Editing an antibody Fv against a cyanobacterial protein

Our target is a restriction endonuclease domain-containing protein from Cyanophyceae, or possibly one domain of it: MPSLETSLPPDWVFIETWVDATSRIPYVLMVVADQKGNYKIYDPKENYKSILESNRYEDVEEFLLEDEYDLVGKRFSDQVLTPPQLAA

Our starting design is this antibody Fv: VH: QVQLQESGPGLVKPSETLSLTCTVSGYKNVSGFEINWIRQPFGKGLEWMGYIDYKGETYFNPSLKNRVTISRDTSKNQFSLKLSSVTAADTAVYYCARLRGLTQLAYWGQGTTVTVSS VL: DIQMTQSPSSLSASVGDRVTITCRASQDISDKLNWYQQKPGKAPKLLIYYADELHSGVPSRFSGSGSGTDYTFTISSLQPEDIATYFCQQSYSNPWTFGGGTKLEIK

Backbone model:
Amino acid sequence: MPSLETSLPPDWVFIETWVDATSRIPYVLMVVADQKGNYKIYDPKENYKSILESNRYEDVEEFLLEDEYDLVGKRFSDQVLTPPQLAA
Amino acid sequence: QVQLQESGPGLVKPSETLSLTCTVSGYKNVSGFEINWIRQPFGKGLEWMGYIDYKGETYFNPSLKNRVTISRDTSKNQFSLKLSSVTAADTAVYYCARLRGLTQLAYWGQGTTVTVSS
Amino acid sequence: DIQMTQSPSSLSASVGDRVTITCRASQDISDKLNWYQQKPGKAPKLLIYYADELHSGVPSRFSGSGSGTDYTFTISSLQPEDIATYFCQQSYSNPWTFGGGTKLEIK
């Protein structure tokens, strides 16, 4: 069983919204990048429990695309901090 | 296409250790995959045995926890199950299944039959 | 352990019939209930998750409903290819547990 804990990093750099629209009610996941170069996929419906962590954005993107999620809207970045250069 | 395939000996003697491998193909970095092991005695229901999460931490069905080991070698795209001290009651089809999200056993291997017999 | 009581254990119906299978959990599982189809010699195939969400590529004649302890799986118009055994499964707590299955046959 996956753990039922909520854990969001306090020092995020950007956030993305990914949606699975193949279900009758679209399912939303959240990608968060932190200042240490880690990327996590969170499930808001499950109290932001973590689905995946990687230090490579490409791993996160490939994982979500394989599970039929699409990026929705723009990446939201913290304008006070300069985000690290990330793969598109 | 991502595929899971179980492999291992089909016949195991009582009291010995059953050892199975789940090999993932069609995906580059399997370290994010959470792999579950499920077994099914012939003509009977399904029993969840345990899983390994993306951090490499393992969780086991309490009825089996003293006998089950689950591990991985992500450099070889492989996940492993060991079940010690087997008896005839452990004769079953064994499946590996990849978790989608937190709750969905959406991707299954074809299964492998293990018979425990003298 | 959460006990999953599935009924009926077997069912015979005609093509075009509406088929209903029920699953009862021994405690509230908060909609963390999956339904699977298994054909002879094959692995289970996920049809429905979170009680009522259709997995990608699953035909719309399949549906799920229910909450708390009582859940229902429905095939709105039975097709010949729907011959299989159907299982429910809770994903609420360790260990994950399955119902005993319903063997569905065509008359």
């Amino acid at each position: 069983m996956p753990s039922l804990e909520t854990s969001l990093p306090p020092d995020w750099v950007f956030i993305e919204t990914w949606v699975d629209a193949t279900s009758r009610i679209p399912y939303v996941l959240m990608v968060v990048a932190d200042q240490k170069g880690n990327y996590k996929i969170y499930d808001p419906k499950e109290n932001y429990k973590s689905i995946l962590e990687s230090n490579r954005y490409e791993d996160v993107e490939e994982f979500l695309l394989e599970d039929e999620y699409d990026l929705v809207g723009k990446r939201f970045s913290d304008q006070v901090l300069t985000p690290p250069q990330l793969a598109a | 296409q991502v595929q899971l395939q179980e492999s291992g000996p089909g016949l195991v003697k009582p009291s010995e250790t059953l050892s199975l491998t789940c090999t993932v193909s069609g995906y580059k970095n399997v370290s994010g995959f959470e792999i579950n092991w499920i077994r099914q005695p012939f003509g009977k229901g399904l029993e969840w045995m345990g899983y390994i999460d993306y951090k490499g931490e393992t969780y086991f069905n309490p009825s089996l926890k003293n006998r089950v080991t689950i591990s991985r070698d992500t450099s070889k795209n492989q996940f492993s199950l060991k079940l010690s001290s087997v008896t005839a009651a452990d004769t079953a089809v064994y499946y590996c299944a990849r978790l989608r999200g937190l709750t969905q056993l959406a991707y299954w291997g074809q299964g492998t039959t293990v018979t425990v017999s003298s | 352990d959460i006990q999953m009581t599935q009924s009926p254990s077997s069912l015979s119906a005609s093509v075009g019939d509406r088929v209903t299978i029920t699953c009862r959990a021994s405690q509230d599982i908060s909609d963390k209930l999956n339904w699977y189809q298994q054909k002879p010699g094959k692995a289970p195939k996920l049809l429905i998750y979170y009680a009522d969400e259709l997995h990608s590529g699953v035909p719309s004649r399949f549906s799920g409903s229910g909450s708390g302890t009582d859940y229902t799986f429905t095939i709105s118009s039975l097709q010949p290819e729907d011959i299989a055994t159907y299982f429910c499964q809770q994903s609420y707590s360790n260990p994950w547990t399955f119902g005993g299955g319903t063997k569905l046959e065509i008359k």

The site centers on an acidic target helix carrying D59, E62, F63, E66 and D67, which the heavy chain (HC) faces. Beside it lie strands bearing D20, Y27, I51 and L52, and loops bearing T22, K45 and E46, where the light chain (LC) also reaches. We number each chain sequentially, without an antibody numbering scheme. All the structures and outcomes here are computed, and none has been measured.

We begin with HC Y107T, and predicted binding is greatly reduced. The tyrosine, in CDR-H3, hydrogen bonds to target D67. With threonine, the model cannot place the antibody reliably. Threonine keeps a hydroxyl, but probably holds it too close to the backbone to reach the aspartate.

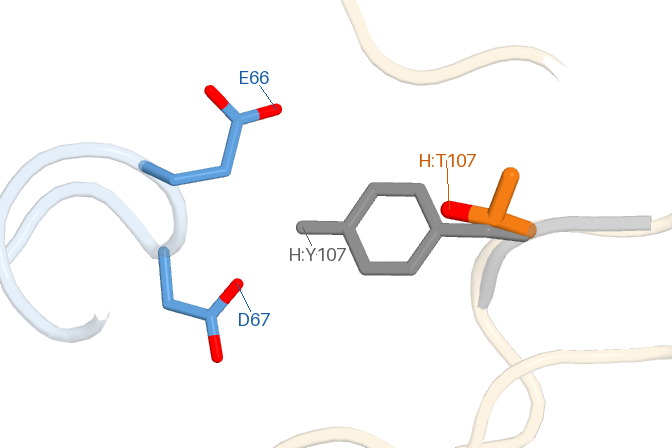
HC Y107T near target E66 and D67, with the variant laid onto the earlier pose, the old side chain gray, the new one orange and target residues blue. Dashes in these pictures mark polar contacts in a single prediction; the text counts only contacts that most of the models share.

The second round pairs HC Y27E with HC Y51R, and it ranks far lower. HC Y27, in CDR-H1, lies against target E62 and E66 and hydrogen bonds to the backbone of F63. HC Y51, in CDR-H2, touches target P2. No dependable pose emerges for the variant. A glutamate facing an acidic helix is a natural suspect, but we cannot separate the edits.

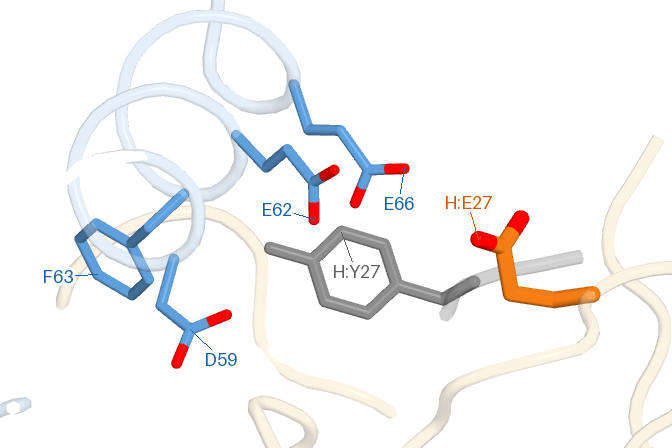
HC Y27E with target D59, E62, F63 and E66.

Next comes LC S91G, in CDR-L3, which is predicted to impair binding severely. The serine has no lasting contact with the target, yet the glycine variant's pose is uncertain. Contacts do not explain this; perhaps glycine loosens the loop.

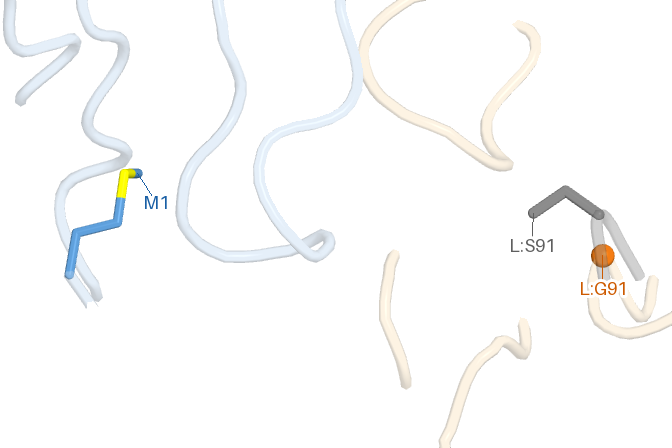
LC S91G with target M1.

Round four combines LC L54Y and LC N94Y, and predicted binding is improved. The leucine, in CDR-L2, only grazes target T22 and S23. Its replacement packs against R24 and I25 and hydrogen bonds through its own backbone to S23. Nearby, the backbones of LC S60 and F62 now bond to target R24, and LC E53 forms a salt bridge with target K45. Meanwhile, HC Y54 lets go of target S50 and I51. In CDR-L3, LC N94 brushes target M1, and its tyrosine finds no steady partner. The contacts point toward position 54, but the credit belongs to the pair, and both edits go forward.

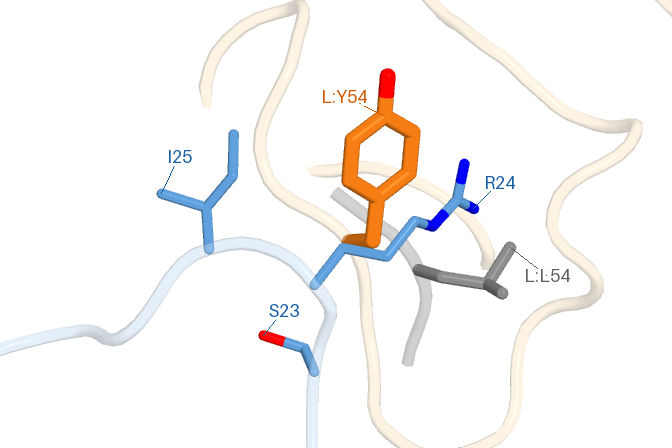
LC L54Y with target S23, R24 and I25.

With LC S56Y, predicted binding is weaker than for the best design so far. In that design, this CDR-L2 serine makes only glancing contact with target T22 and E68, whereas tyrosine packs against both. The added contact brings no benefit, and the reason is not evident.

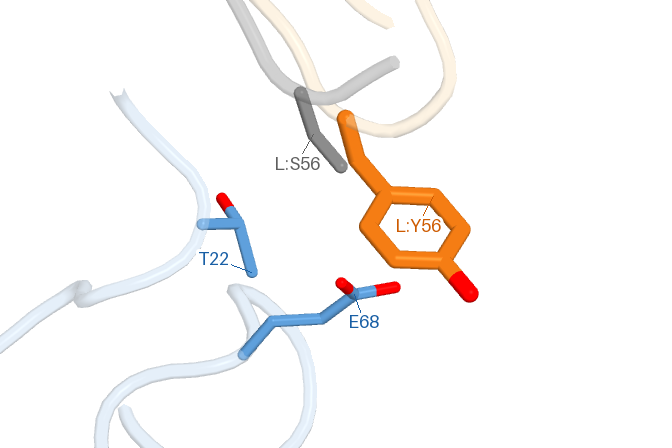
LC S56Y with target T22 and E68.

Back in CDR-H3, HC R100Y ranks much worse. The arginine forms a salt bridge with target D20, hydrogen bonds to the backbone of D67, and rests against D67 and Y69. The tyrosine variant cannot be positioned with confidence. A neutral ring probably cannot replace a long, positive side chain that reaches both an acid and a backbone carbonyl.

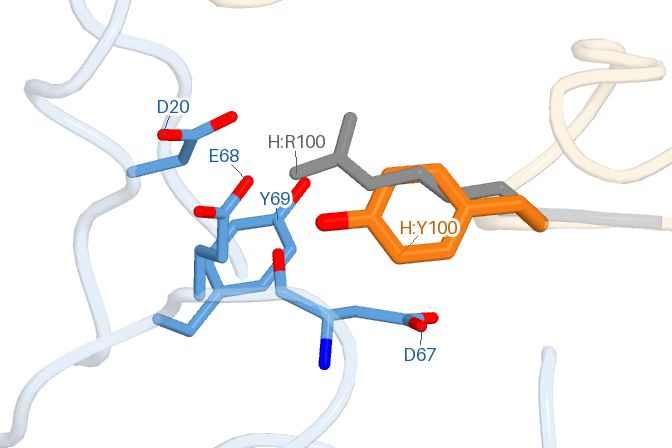
HC R100Y, laid onto the earlier pose, with target D20, D67, E68 and Y69.

In round seven, LC E53Y is predicted to improve binding. This CDR-L2 glutamate lies on target I25 and Y27 and pairs with the charge of K45. Tyrosine gives up the salt bridge and packs against all of them. The patch is largely nonpolar, as is the stalk of a lysine, so a ring plausibly suits it better than a charge. This edit joins the previous pair in the best design so far.

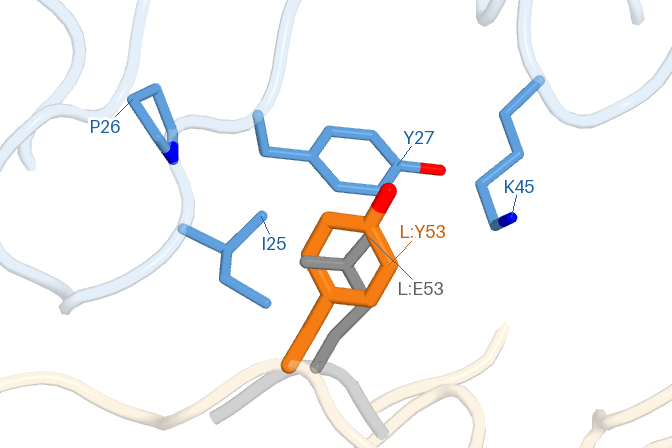
LC E53Y with target I25, P26, Y27 and K45.

We then try HC R100H together with HC G101K, and predicted binding is sharply reduced. The edits remove the arginine that bridges to target D20 and replace a CDR-H3 glycine that just skims target I51 and D67. The resulting pose is unreliable. Histidine is shorter than arginine and mostly neutral, so this fits the earlier result at position 100, though the lysine may also contribute.

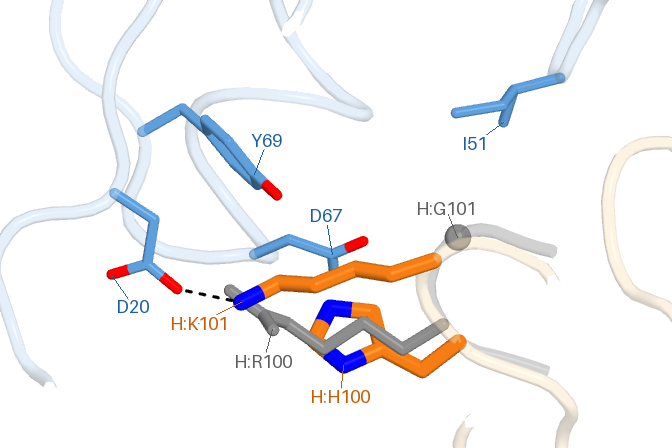
HC R100H and HC G101K with target D20, I51, D67 and Y69.

LC Y49F, in the framework, leaves predicted binding essentially unchanged. Either ring packs on target Y27, although the variant loses a hydrogen bond that LC S56 now makes to target E68. The hydroxyl at position 49 looks dispensable, but with nothing gained we keep the tyrosine.

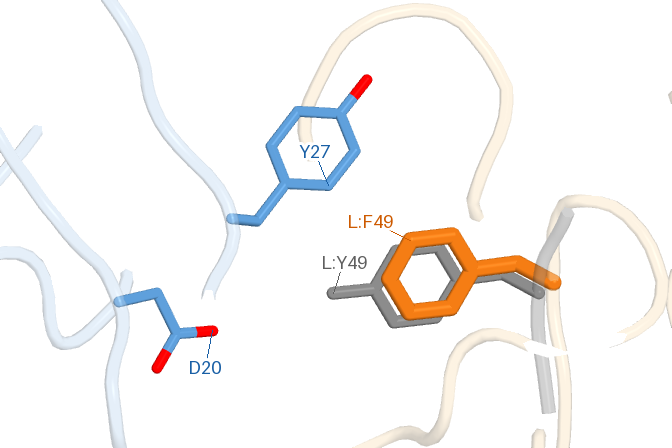
LC Y49F with target D20 and Y27.

One residue along, in CDR-L2, LC Y50V ranks lower. The tyrosine covers target Y27, K45 and E46 and hydrogen bonds to E46. Valine reaches only K45. A like-charge approach between LC K32 and target K49 disappears, but that apparently does not make up for the lost coverage.

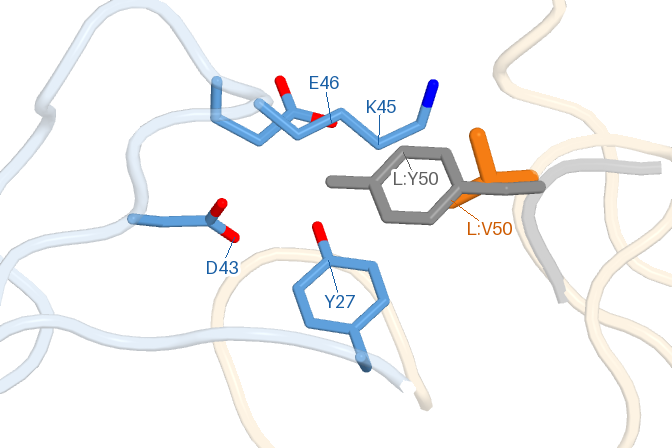
LC Y50V with target Y27, D43, K45 and E46.

At the same position, LC Y50E is predicted to impair binding. Glutamate trades the ring's contacts for a salt bridge with target K45, and brings its negative charge close to D43 and E46. Elsewhere, HC R100 leaves target Y69, LC S56 loses its bond to target E68, and LC K32 again avoids target K49. Repulsion may matter, but what valine and glutamate share is the missing ring.

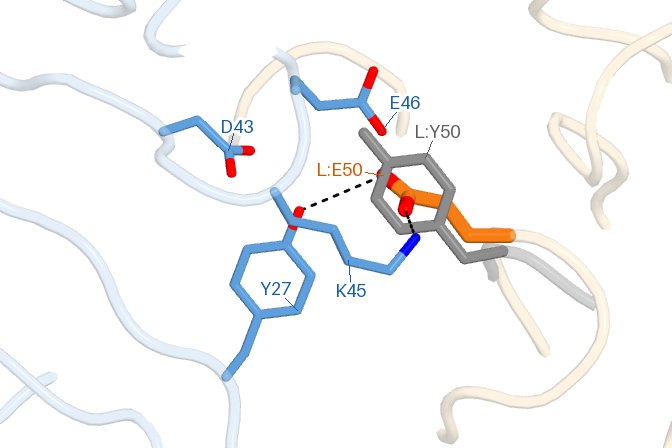
LC Y50E with target Y27, D43, K45 and E46.

For LC Y53R, predicted binding is much weaker. Like the tyrosine, arginine touches target I25 and K45, but it loses target Y27 and sets a positive charge beside K45. It gains a hydrogen bond to the backbone of target P26, and HC R98 now touches target F63, yet these do not compensate. Both charges rank below tyrosine here, which suggests that the patch prefers a neutral ring.

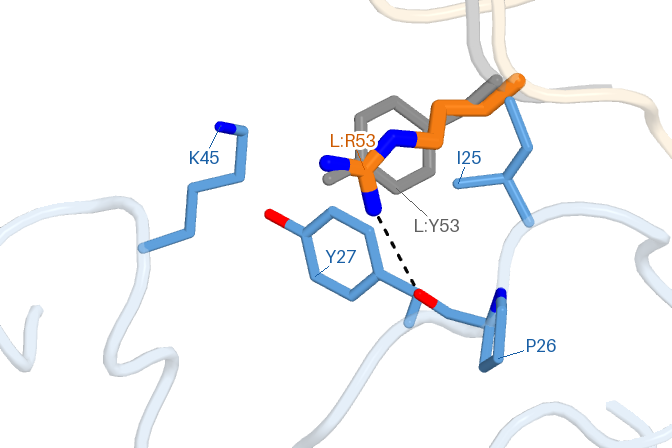
LC Y53R with target I25, P26, Y27 and K45.

Round thirteen brings HC G32P and HC G101E, and the variant ranks far worse. In CDR-H1, proline packs on target L52 and F63, which glycine hardly reaches. At 101, glutamate pushes in among target Y27, L29, I51 and Y69, hydrogen bonding to Y69 but approaching the like charge of D67. The backbone of HC V2 gains a bond to target E66, while HC Y27, N29 and F33 lose contacts with target E62, D59 and F63, respectively. An acid in greasy surroundings could be costly, and so could a proline stiffening the loop; either may be responsible.

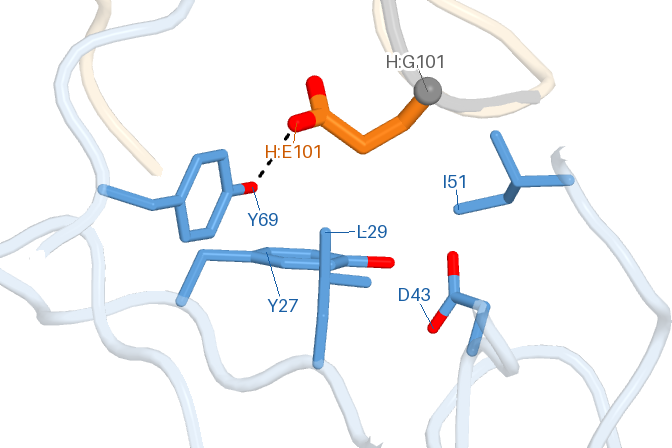
HC G101E with target Y27, L29, D43, I51 and Y69.

With HC R98A, predicted binding is heavily reduced. This CDR-H3 arginine forms a salt bridge with target D67, and without it the model settles on no trustworthy pose. Alanine has neither the reach nor the charge, so the bridge is probably an anchor.

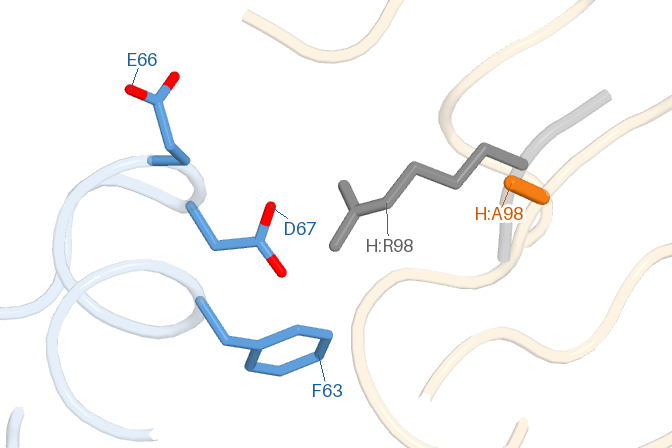
HC R98A with target F63, E66 and D67.

HC Y107P ranks much lower than the best design so far. The tyrosine's hydrogen bond to target D67 goes, and proline makes no stable contact. HC R100 gains a salt bridge with D67 but leaves target Y69, and HC F33 comes off target F63. As with threonine, a small residue seems unable to do the tyrosine's job.

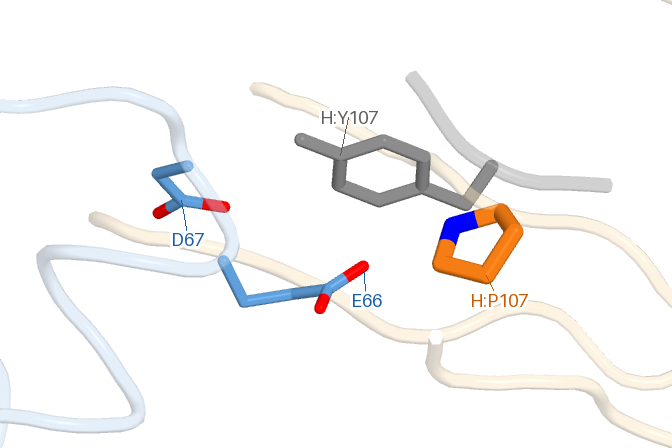
HC Y107P with target E66 and D67.

Together, HC Y27K and HC Y107F give weaker predicted binding. Lysine forms a salt bridge with target E66 but gives up the ring's contacts with E62 and F63. Phenylalanine, lacking a hydroxyl, only brushes target D67. HC V2, N29 and F33 also lose their hold on the helix. The drop is milder than with threonine or proline at 107, hinting that the ring itself helps, but the paired edit prevents a firm conclusion.

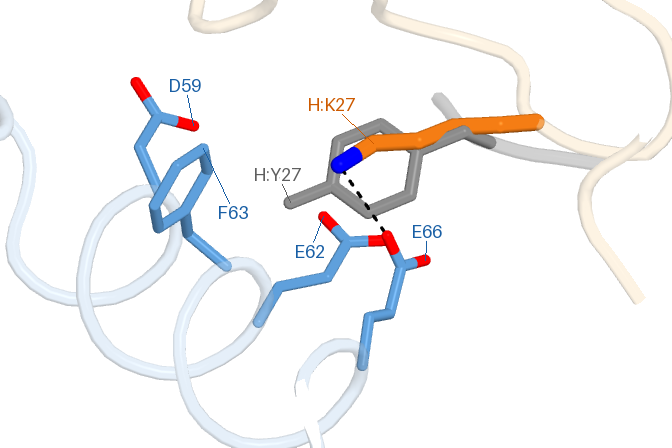
HC Y27K with target D59, E62, F63 and E66.

In round seventeen we make HC G32V, and predicted binding is stronger. Where glycine scarcely meets target L52 and F63, valine packs against both and against D59. HC Y27 adds a hydrogen bond to the backbone of target E62, and HC Y54 adds one to the backbone of target E53. Valine seems to fill a nonpolar gap while preserving the loop's other contacts, which the variant carrying proline does not. We carry it forward.

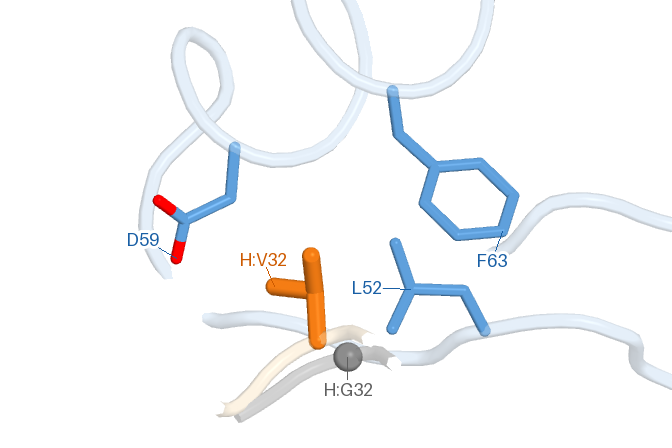
HC G32V with target L52, D59 and F63.

With LC Y50F, predicted binding is about the same. Phenylalanine still covers target Y27, K45 and E46, without the hydrogen bond to E46, and LC K32 no longer approaches target K49. Set beside valine and glutamate, this suggests that the ring matters more than its hydroxyl. The tyrosine stays.

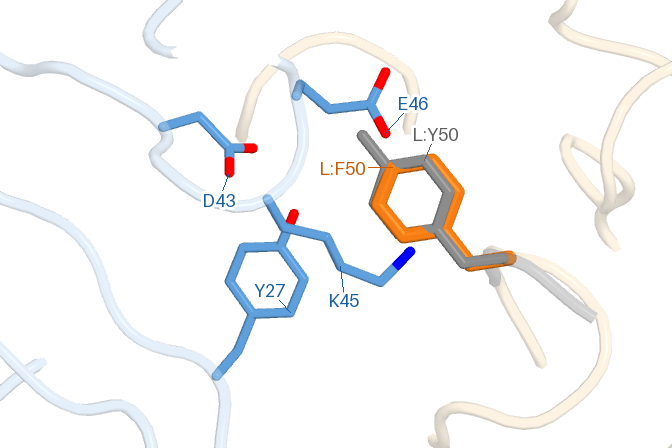
LC Y50F with target Y27, D43, K45 and E46.

The best design overall carries HC G32V with LC E53Y, L54Y and N94Y. It ranks far higher than the start, and its interface is predicted with confidence: VH: QVQLQESGPGLVKPSETLSLTCTVSGYKNVSVFEINWIRQPFGKGLEWMGYIDYKGETYFNPSLKNRVTISRDTSKNQFSLKLSSVTAADTAVYYCARLRGLTQLAYWGQGTTVTVSS VL: DIQMTQSPSSLSASVGDRVTITCRASQDISDKLNWYQQKPGKAPKLLIYYADYYHSGVPSRFSGSGSGTDYTFTISSLQPEDIATYFCQQSYSYPWTFGGGTKLEIK

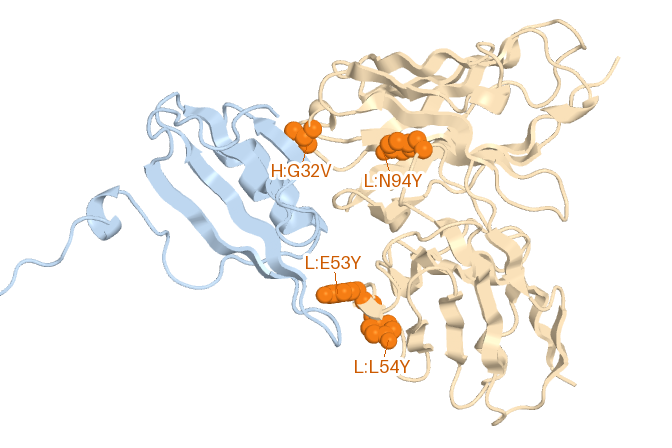
The whole final complex, with the target pale blue, the binder pale orange and side chains that differ from the start as orange spheres.

So what does this target want? At its acids, the predictions favor long side chains that donate hydrogen bonds: arginine at HC 98 and tyrosine at HC 107 for target D67, and arginine at HC 100 for target D20. They favor valine at HC 32, against target L52 and F63. HC Y27 and G101 are worth keeping, though both are only tested in paired edits.

Around target I25, Y27 and K45, the predictions favor aromatic rings: tyrosine at LC 53, and either tyrosine or phenylalanine at LC 49 and 50. Tyrosine at LC 54, beside target R24, is supported only together with LC N94Y. The predictions argue against a charge at LC 50 or 53, shorter replacements for the CDR-H3 anchors, a bulky ring at LC 56 and glycine at LC 91. On this surface, a new salt bridge is not predicted to repay the loss of a well-placed ring.